Mutating a minibinder against a SLOG family protein

The target was a SLOG family protein from Eubacteriales: MTFKGISLKIGREVIYKMSISCCFTGHRDIPVEMVPKIKARLCTEVQKQIDEGVRLFSAGGARGFDTLAALTVLECKKRNPKIMLVLCYPCQDQAKGWKEEDIVLYEYIEKHADACIYVSKNYHNGCMHKRNRFMVDQSDVCICYLTTVTGGTKYTVDYCIRKGVPIINLAEG

The starting design was a helical minibinder of 75 residues: DIEILRRLLRILLKLQDKLSEDDRPRYEFLLFILERFYERFEENDDVDNEEIVDWAFREIRKILEDNGLGDWLRQ

Modelled complex:
């Protein structure tokens, strides 16, 4: 029996393309009481994506969900040295005016990430959406935290749907 | 597989002068990622590398085709 005979039998089974790249989108303001639950779900889902072949994770560097996701990836990197974290910033001054505790986390994540990409040189109207579209355009799957019917996270999730990028919403359940 | 990554890196470097400013973040993203994958390939040759090379090929093909340069991959 030749290799072609095996190919004919495979015609009844779906051959799945491996996912290599995963991005994140979620709300900037996370209720303190929800943080432990979201971190646990991120931990589980990020490891599942690594097991399924993902090696590249992209995060926007914003406060809230982006920060939790980036920290989760950095923790997973300790056990999975082949994965990378890439930060996709909307502009150079994203953290301007943030509280000190948020800046400390921002700098920690940047120091340990594998790359930082600035989607725009300077702030302009729409730079946050441009950055989010850039991340989705480079991704095979998106992990999100969406609890609203409007807003920037909803915009990005709608963009994922239009581009055919699978979404895993950690707010469900 | 490392030879394919070298070729992809050479193509990407040649592409630098052909891209618009709108393509700069895509270019930077791909260059940075490919350089990191290449470094890891040299340090450790494992079974993941074919999938990463396929992903890199697809991403470079997309940017070349968006700029009318798809023929570069057929060389």
């Amino acid at each position: 029996m030749t290799f072609k005979g095996i190919s004919l039998k495979i015609g009844r089974e779906v051959i799945y393309k491996m996912s290599i790249s995963c991005c994140f989108t979620g709300h900037r303001d996370i209720p303190v009481e929800m943080v432990p639950k979201i971190k646990a779900r991120l931990c589980t889902e990020v490891q599942k994506q690594i097991d399924e072949g993902v090696r590249l994770f992209s995060a926007g560097g914003a406060r809230g969900f982006d920060t939790l996701a980036a920290l989760t990836v950095l923790e997973c990197k300790k056990r999975n040295p082949k994965i990378m974290l890439v930060l996709c910033y909307p502009c150079q001054d994203q953290a301007k005016g943030w509280k000190e505790e948020d800046i400390v986390l921002y700098e920690y994540i940047e120091k340990h990430a594998d790359a930082c990409i600035y989607v725009s040189k300077n702030y302009h109207n729409g730079c946050m959406h441009k950055r989010n579209r850039f991340m989705v355009d480079q991704s095979d799957v998106c992990i999100c935290y969406l609890t609203t019917v409007t807003g920037g996270t909803k915009y990005t999730v709608d963009y994922c749907i239009r581009k055919g990028v699978p979404i895993i919403n950690l707010a469900e359940g | 597989d490392i030879e394919i990554l070298r070729r992809l890196l050479r193509i990407l470097l040649k592409l630098q002068d052909k891209l618009s400013e709108d393509d700069r973040p895509r270019y930077e993203f791909l260059l940075f990622i490919l350089e990191r994958f290449y470094e890891r390939f040299e340090e450790n040759d494992d079974v993941d590398n074919e999938e990463i090379v396929d992903w890199a090929f697809r991403e470079i093909r997309k940017i070349l085709e968006d700029n009318g340069l798809g023929d570069w991959l057929r060389q």

In the starting model, the binder's second helix lay across a largely hydrophobic patch that included target Leu56, Met84, Val86, Val119 and Phe134. Its third helix reached target Met18 and Ile20, while target Arg55, Lys82 and Asp114 offered charged partners. All structures and outcomes described here were computed, not measured.

Due to p.Glu51Arg, the predicted interaction was reinforced. In the binder's third helix, Glu51 had rested against target Met18. Arginine kept that contact, reached target Gly53 and formed a hydrogen bond to the backbone of target Glu52. Its long side chain can donate hydrogen bonds to backbone carbonyls, which charged glutamate cannot, and this probably explained the gain. The variant became the running best.

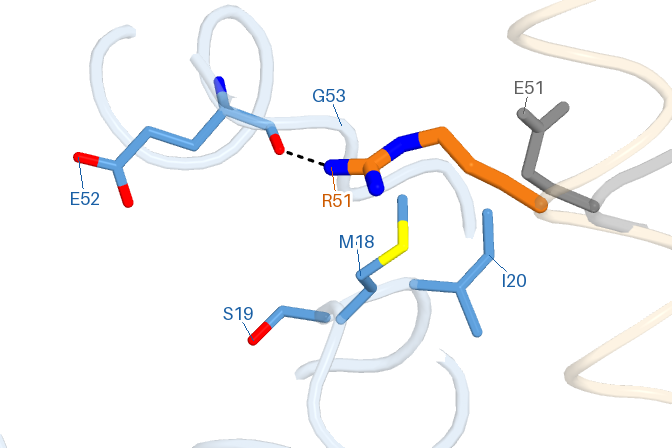
The p.Glu51Arg mutation, with the old side chain in gray, the new one in orange, and target residues including Met18, Glu52 and Gly53 in blue. Each close-up shows one of several predicted models, with close polar atoms joined by dashes; the text goes by what most predictions agree on, which may be fewer bonds.

The mutation p.Glu28Ser left the design a far weaker predicted binder, and it was discarded. Binder Glu28, in the second helix, had only grazed target Ile117, and serine made no stable contact. Binder Arg51 also came close to the like-charged target Arg55. The lost contact seemed too small to explain the drop, so serine's low preference for helices may have contributed.

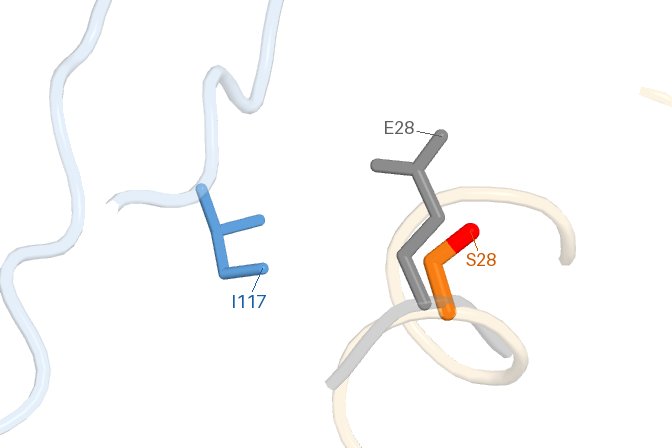
The p.Glu28Ser mutation beside target Ile117.

In silico, p.Phe37Gln/p.Val47Pro/p.Asp48Phe was expected to lower affinity sharply. Binder Phe37 had lain against target Arg55 and Met84, whereas glutamine only brushed the methionine. Binder Asp48 had formed salt bridges with target Arg55 and Lys82, which phenylalanine could not replace. The binder's new Pro47 met target Lys82, but the pose shifted and binder Pro25 lost its packing. Any of these changes could have mattered, and the running best stood.

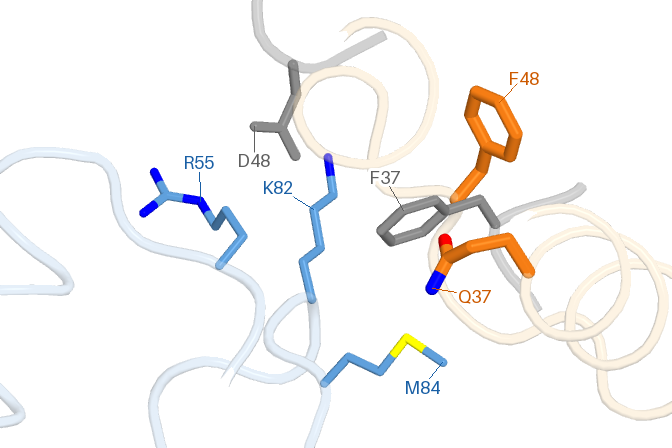
The p.Phe37Gln/p.Asp48Phe mutations with target Arg55, Lys82 and Met84.

Due to p.Glu50Gln/p.Arg51Met/p.Arg58Glu, all in the third helix, the modelled interaction was severely undermined. Binder Met51 nestled against target Met18, Ile20 and Gly53 but lacked arginine's hydrogen bond. Reversing the charge at binder position 58 removed a salt bridge with target Asp140, while position 50 had no lasting contact before or after. The lost polar links were a plausible cause, and the variant was dropped.

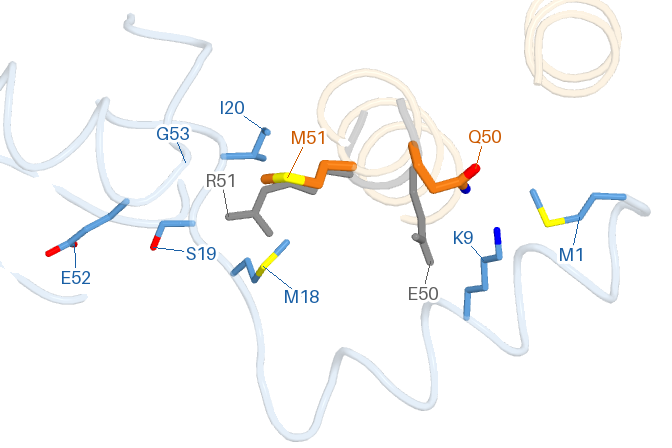
The p.Glu50Gln/p.Arg51Met mutations with target residues including Met18, Ile20, Glu52 and Gly53.

The combination p.Glu28Ala/p.Asp48Glu/p.Phe57Tyr left the design about as good a binder in the prediction, and it was not carried forward. Binder Glu48 kept the salt bridge to target Arg55, though not to Lys82. Binder Ala28 still grazed target Ile117, and binder position 57 remained unengaged. Alanine favors helices, so its apparent tolerance suggested that serine's earlier cost came from something other than the lost charge, although the accompanying mutations could have masked an effect.

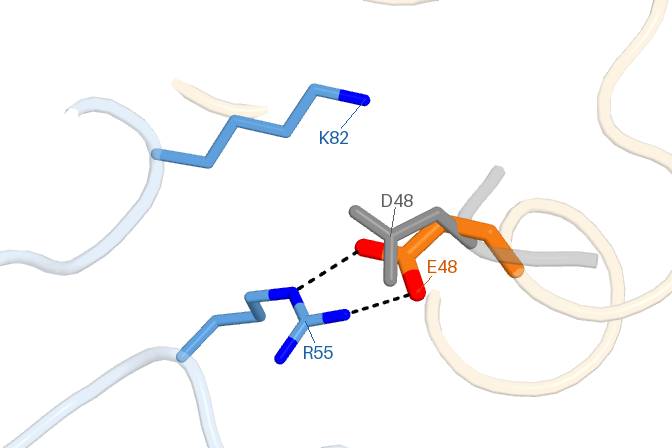
The p.Asp48Glu mutation with target Arg55 and Lys82.

By computation, p.Phe29Trp/p.Arg51Tyr/p.Asp54Val was expected to reduce affinity greatly. Binder Phe29 had sat among target Leu56, Val86, Phe134 and Gln138, and the bulkier tryptophan exchanged the leucine for target Ile117. Binder Tyr51 packed more widely but lost the backbone hydrogen bond, and Val54 brought a previously unengaged binder position against target Ile15 and Ile20. Meanwhile, binder Pro25, Phe32 and Arg40 lost contacts. The added packing may have come at the expense of the second helix's fit, and the running best was retained.

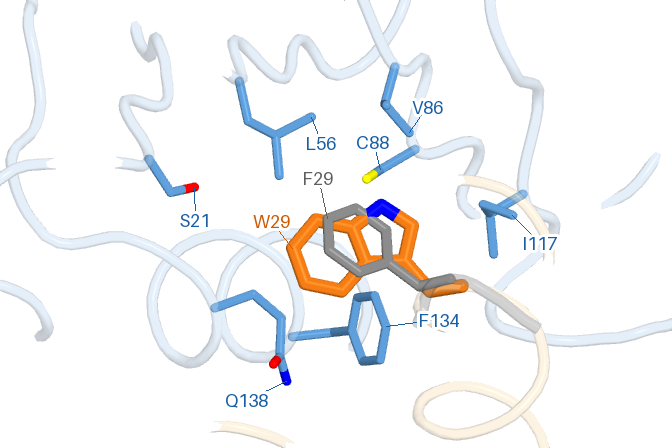
The p.Phe29Trp mutation among target residues including Leu56, Val86, Ile117, Phe134 and Gln138.

Due to p.Arg26Ala, the computed interaction was weakened, so arginine stayed. Both side chains at this second-helix position made only glancing contact with target Phe134 and Gln138. The contacts did not explain the result.

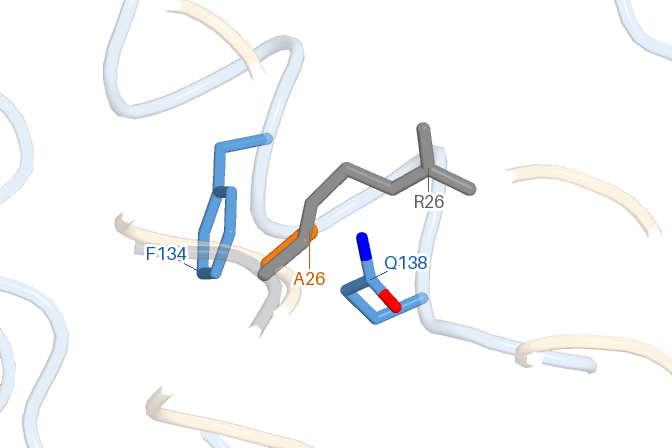
The p.Arg26Ala mutation with target Phe134 and Gln138.

The mutation p.Arg51His made the design a weaker binder in the model and was not kept. Histidine touched target Met18 and Ile20, but gave up target Gly53 and the hydrogen bond to target Glu52. This variant isolated binder position 51 and supported the idea that arginine's reach to the target backbone mattered, since glutamate, methionine and tyrosine had also lacked that bond.

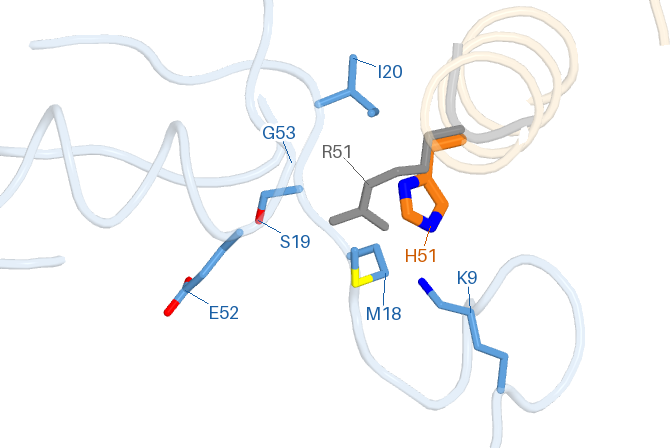
The p.Arg51His mutation with target residues including Met18, Ile20, Glu52 and Gly53.

In silico, p.Pro25Ala was expected to lower affinity steeply. Early in the binder's second helix, the proline ring had fitted against target Val119 and Phe134, whereas alanine only skimmed the phenylalanine. The pose shifted, and although binder Asp22 gained a salt bridge with target Lys130, binder Phe32, Ile33 and Arg51 lost contacts. The rigid ring probably helped seat the whole helix. Proline remained in the running best.

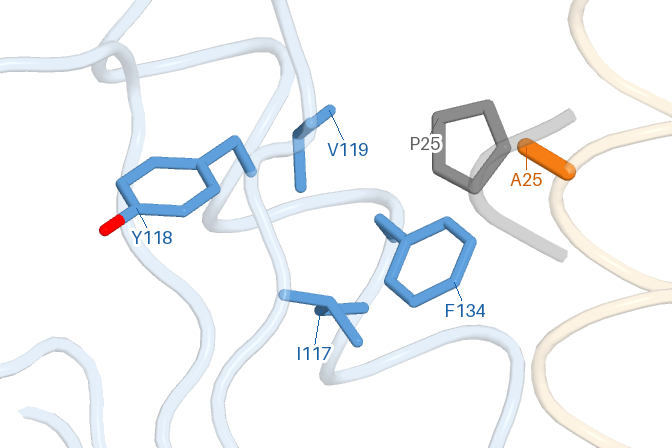
The p.Pro25Ala mutation with target Ile117, Tyr118, Val119 and Phe134.

Due to p.Lys62Val, the predicted interaction was undermined, and lysine was retained. Binder Lys62, in the third helix, had just reached target Asp137, while valine found no lasting partner. A loose charge attraction may have been lost, and branched valine also suits helices poorly, but so faint a contact left the cause uncertain.

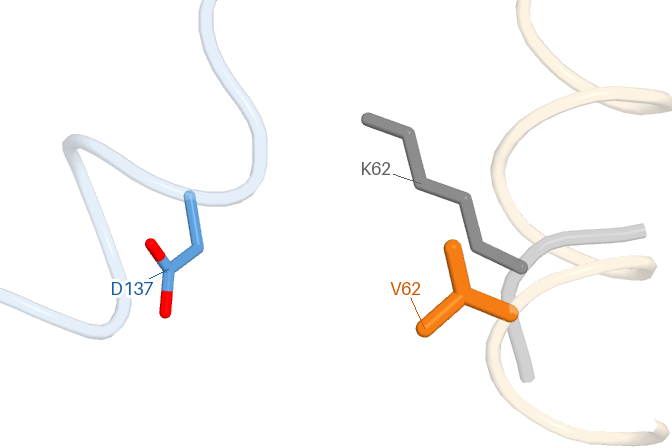
The p.Lys62Val mutation with target Asp137.

The combination p.Glu21Tyr/p.Asp46Ser/p.Arg58Tyr left the design a much weaker predicted binder. Salt bridges from binder Glu21 to target Lys121 and from binder Arg58 to target Asp140 disappeared, and neither tyrosine found a stable partner. Binder position 46 was unengaged in both designs. The pose moved and binder Arg51 lost its hydrogen bond, suggesting that the outlying charge pairs had helped orient the binder. The variant was set aside.

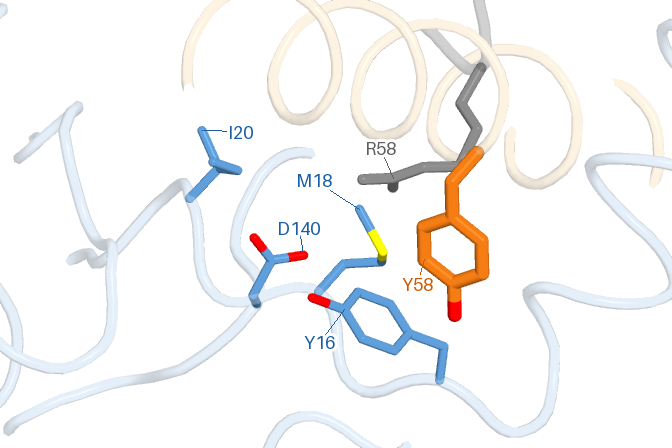
The p.Arg58Tyr mutation with target Tyr16, Met18, Ile20 and Asp140.

In silico, p.Phe32Arg/p.Asp48Gln/p.Trp55Asn was expected to lower affinity drastically, and it was rejected. In the running best, binder Phe32 lay against target Asp114 and Ala115, binder Asp48 paired with target Arg55 and Lys82, and binder Trp55 rested on target Ile20. The variant could not be placed reliably on the target, so its contacts were unknown. Removing two aromatic rings and a charge together probably took away too much support.

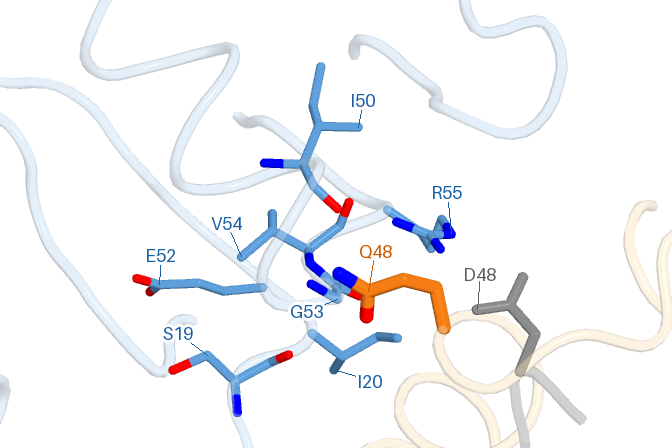
The p.Asp48Gln mutation, laid onto the earlier design's pose, with target residues including Glu52, Gly53 and Arg55.

Due to p.Asn44Arg, the modelled interaction was reinforced. In the loop after the binder's second helix, Asn44 had not engaged the target, and arginine only brushed target Lys82. That hardly explained the gain, which may have been indirect. Binder Arg40 left target Met84 and hydrogen-bonded to the backbone of target Pro81, binder Lys62 bonded to the backbone of target Asp137, and binder Phe29 met target Ile117, although the latter two contacts had also appeared without any gain. The running best now carried p.Asn44Arg/p.Glu51Arg.

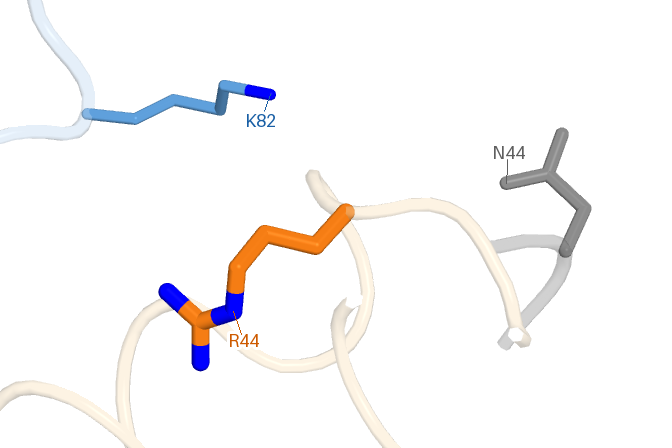
The p.Asn44Arg mutation beside target Lys82, with the old binder laid onto the new pose.

The combination p.Asp1Ser/p.Arg36Phe/p.Glu59Arg left the design a far stronger predicted binder. In the second helix, binder Arg36 had packed only against target Met84, whereas phenylalanine spread across target Lys82, Ile83, Met84 and Asp114. Binder position 1 stayed unengaged, and position 59 extended its light contacts from target Asp137 and Gln138 to Ser139 and Asp140. The pose shifted, bringing binder Glu28 and Phe32 onto target Ile117 and letting binder Arg24 hydrogen-bond to the backbone of target Tyr118, while binder Phe32, Phe37 and Arg40 gave up earlier contacts. A flat nonpolar ring plausibly suited the surface around target Met84, but no variant isolated it. All three mutations entered the running best.

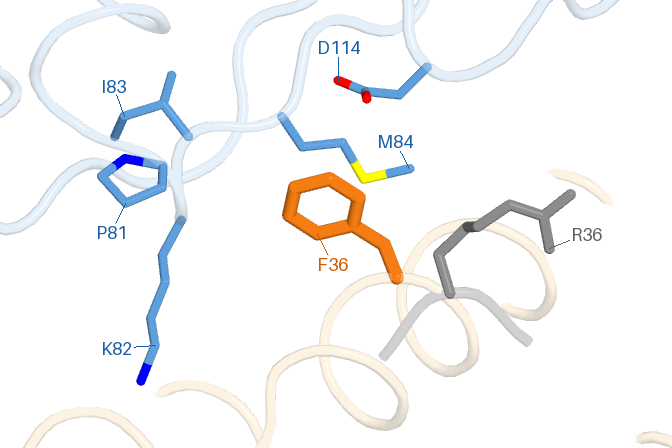
The p.Arg36Phe mutation with target Pro81, Lys82, Ile83, Met84 and Asp114.

In silico, p.Asn49Asp/p.Ile52Val/p.Trp55Arg, all in the third helix, was expected to lower affinity sharply. Binder Trp55 had covered target Ile20, Ser21 and Leu56 and hydrogen-bonded to target Asp140. Arginine formed a salt bridge with that aspartate but packed only against the isoleucine. Binder Val52 newly grazed target Ile20, and binder position 49 remained unengaged. The pose moved, and target Lys82 switched partners from binder Glu42 to Asp48. The new charge pairs apparently could not replace tryptophan's broad packing, though the other mutations may have contributed. The variant was not kept.

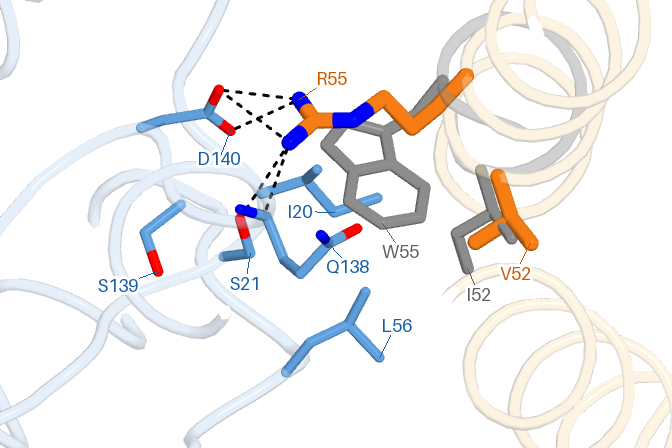
The p.Ile52Val/p.Trp55Arg mutations with target residues including Ile20, Ser21, Leu56 and Asp140.

The best design overall carried p.Asp1Ser/p.Arg36Phe/p.Asn44Arg/p.Glu51Arg/p.Glu59Arg. It was predicted to be far better than the start, and its interface was confidently modelled.

Its sequence was: SIEILRRLLRILLKLQDKLSEDDRPRYEFLLFILEFFYERFEERDDVDNERIVDWAFRRIRKILEDNGLGDWLRQ

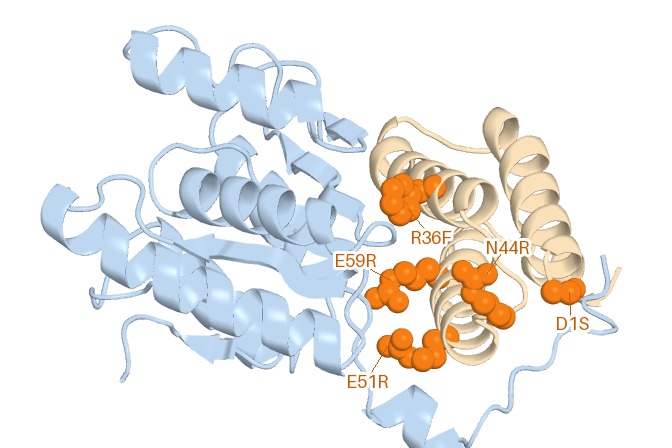
The final complex, with the target in pale blue, the binder in pale orange, and side chains that differ from the start as orange spheres.

The predictions favored a nonpolar face on the binder's second helix: Pro25 against target Val119 and Phe134, Phe29 and Phe32 around target Ile117, and Ile33 and Phe36 over target Met84. On the binder's third helix, they favored an acidic residue at 48 facing target Arg55, a long hydrogen-bonding arginine at 51 reaching the target backbone, and a broad tryptophan at 55 over target Ile20 and Leu56. Binder Arg26, Arg44 and Lys62 were preferred despite their light contacts, and both variants that replaced binder Arg58 fared far worse. The predictions disfavored alanine at binder position 25, serine at 28, and combinations that made the interface aromatics polar or traded polar links for extra packing.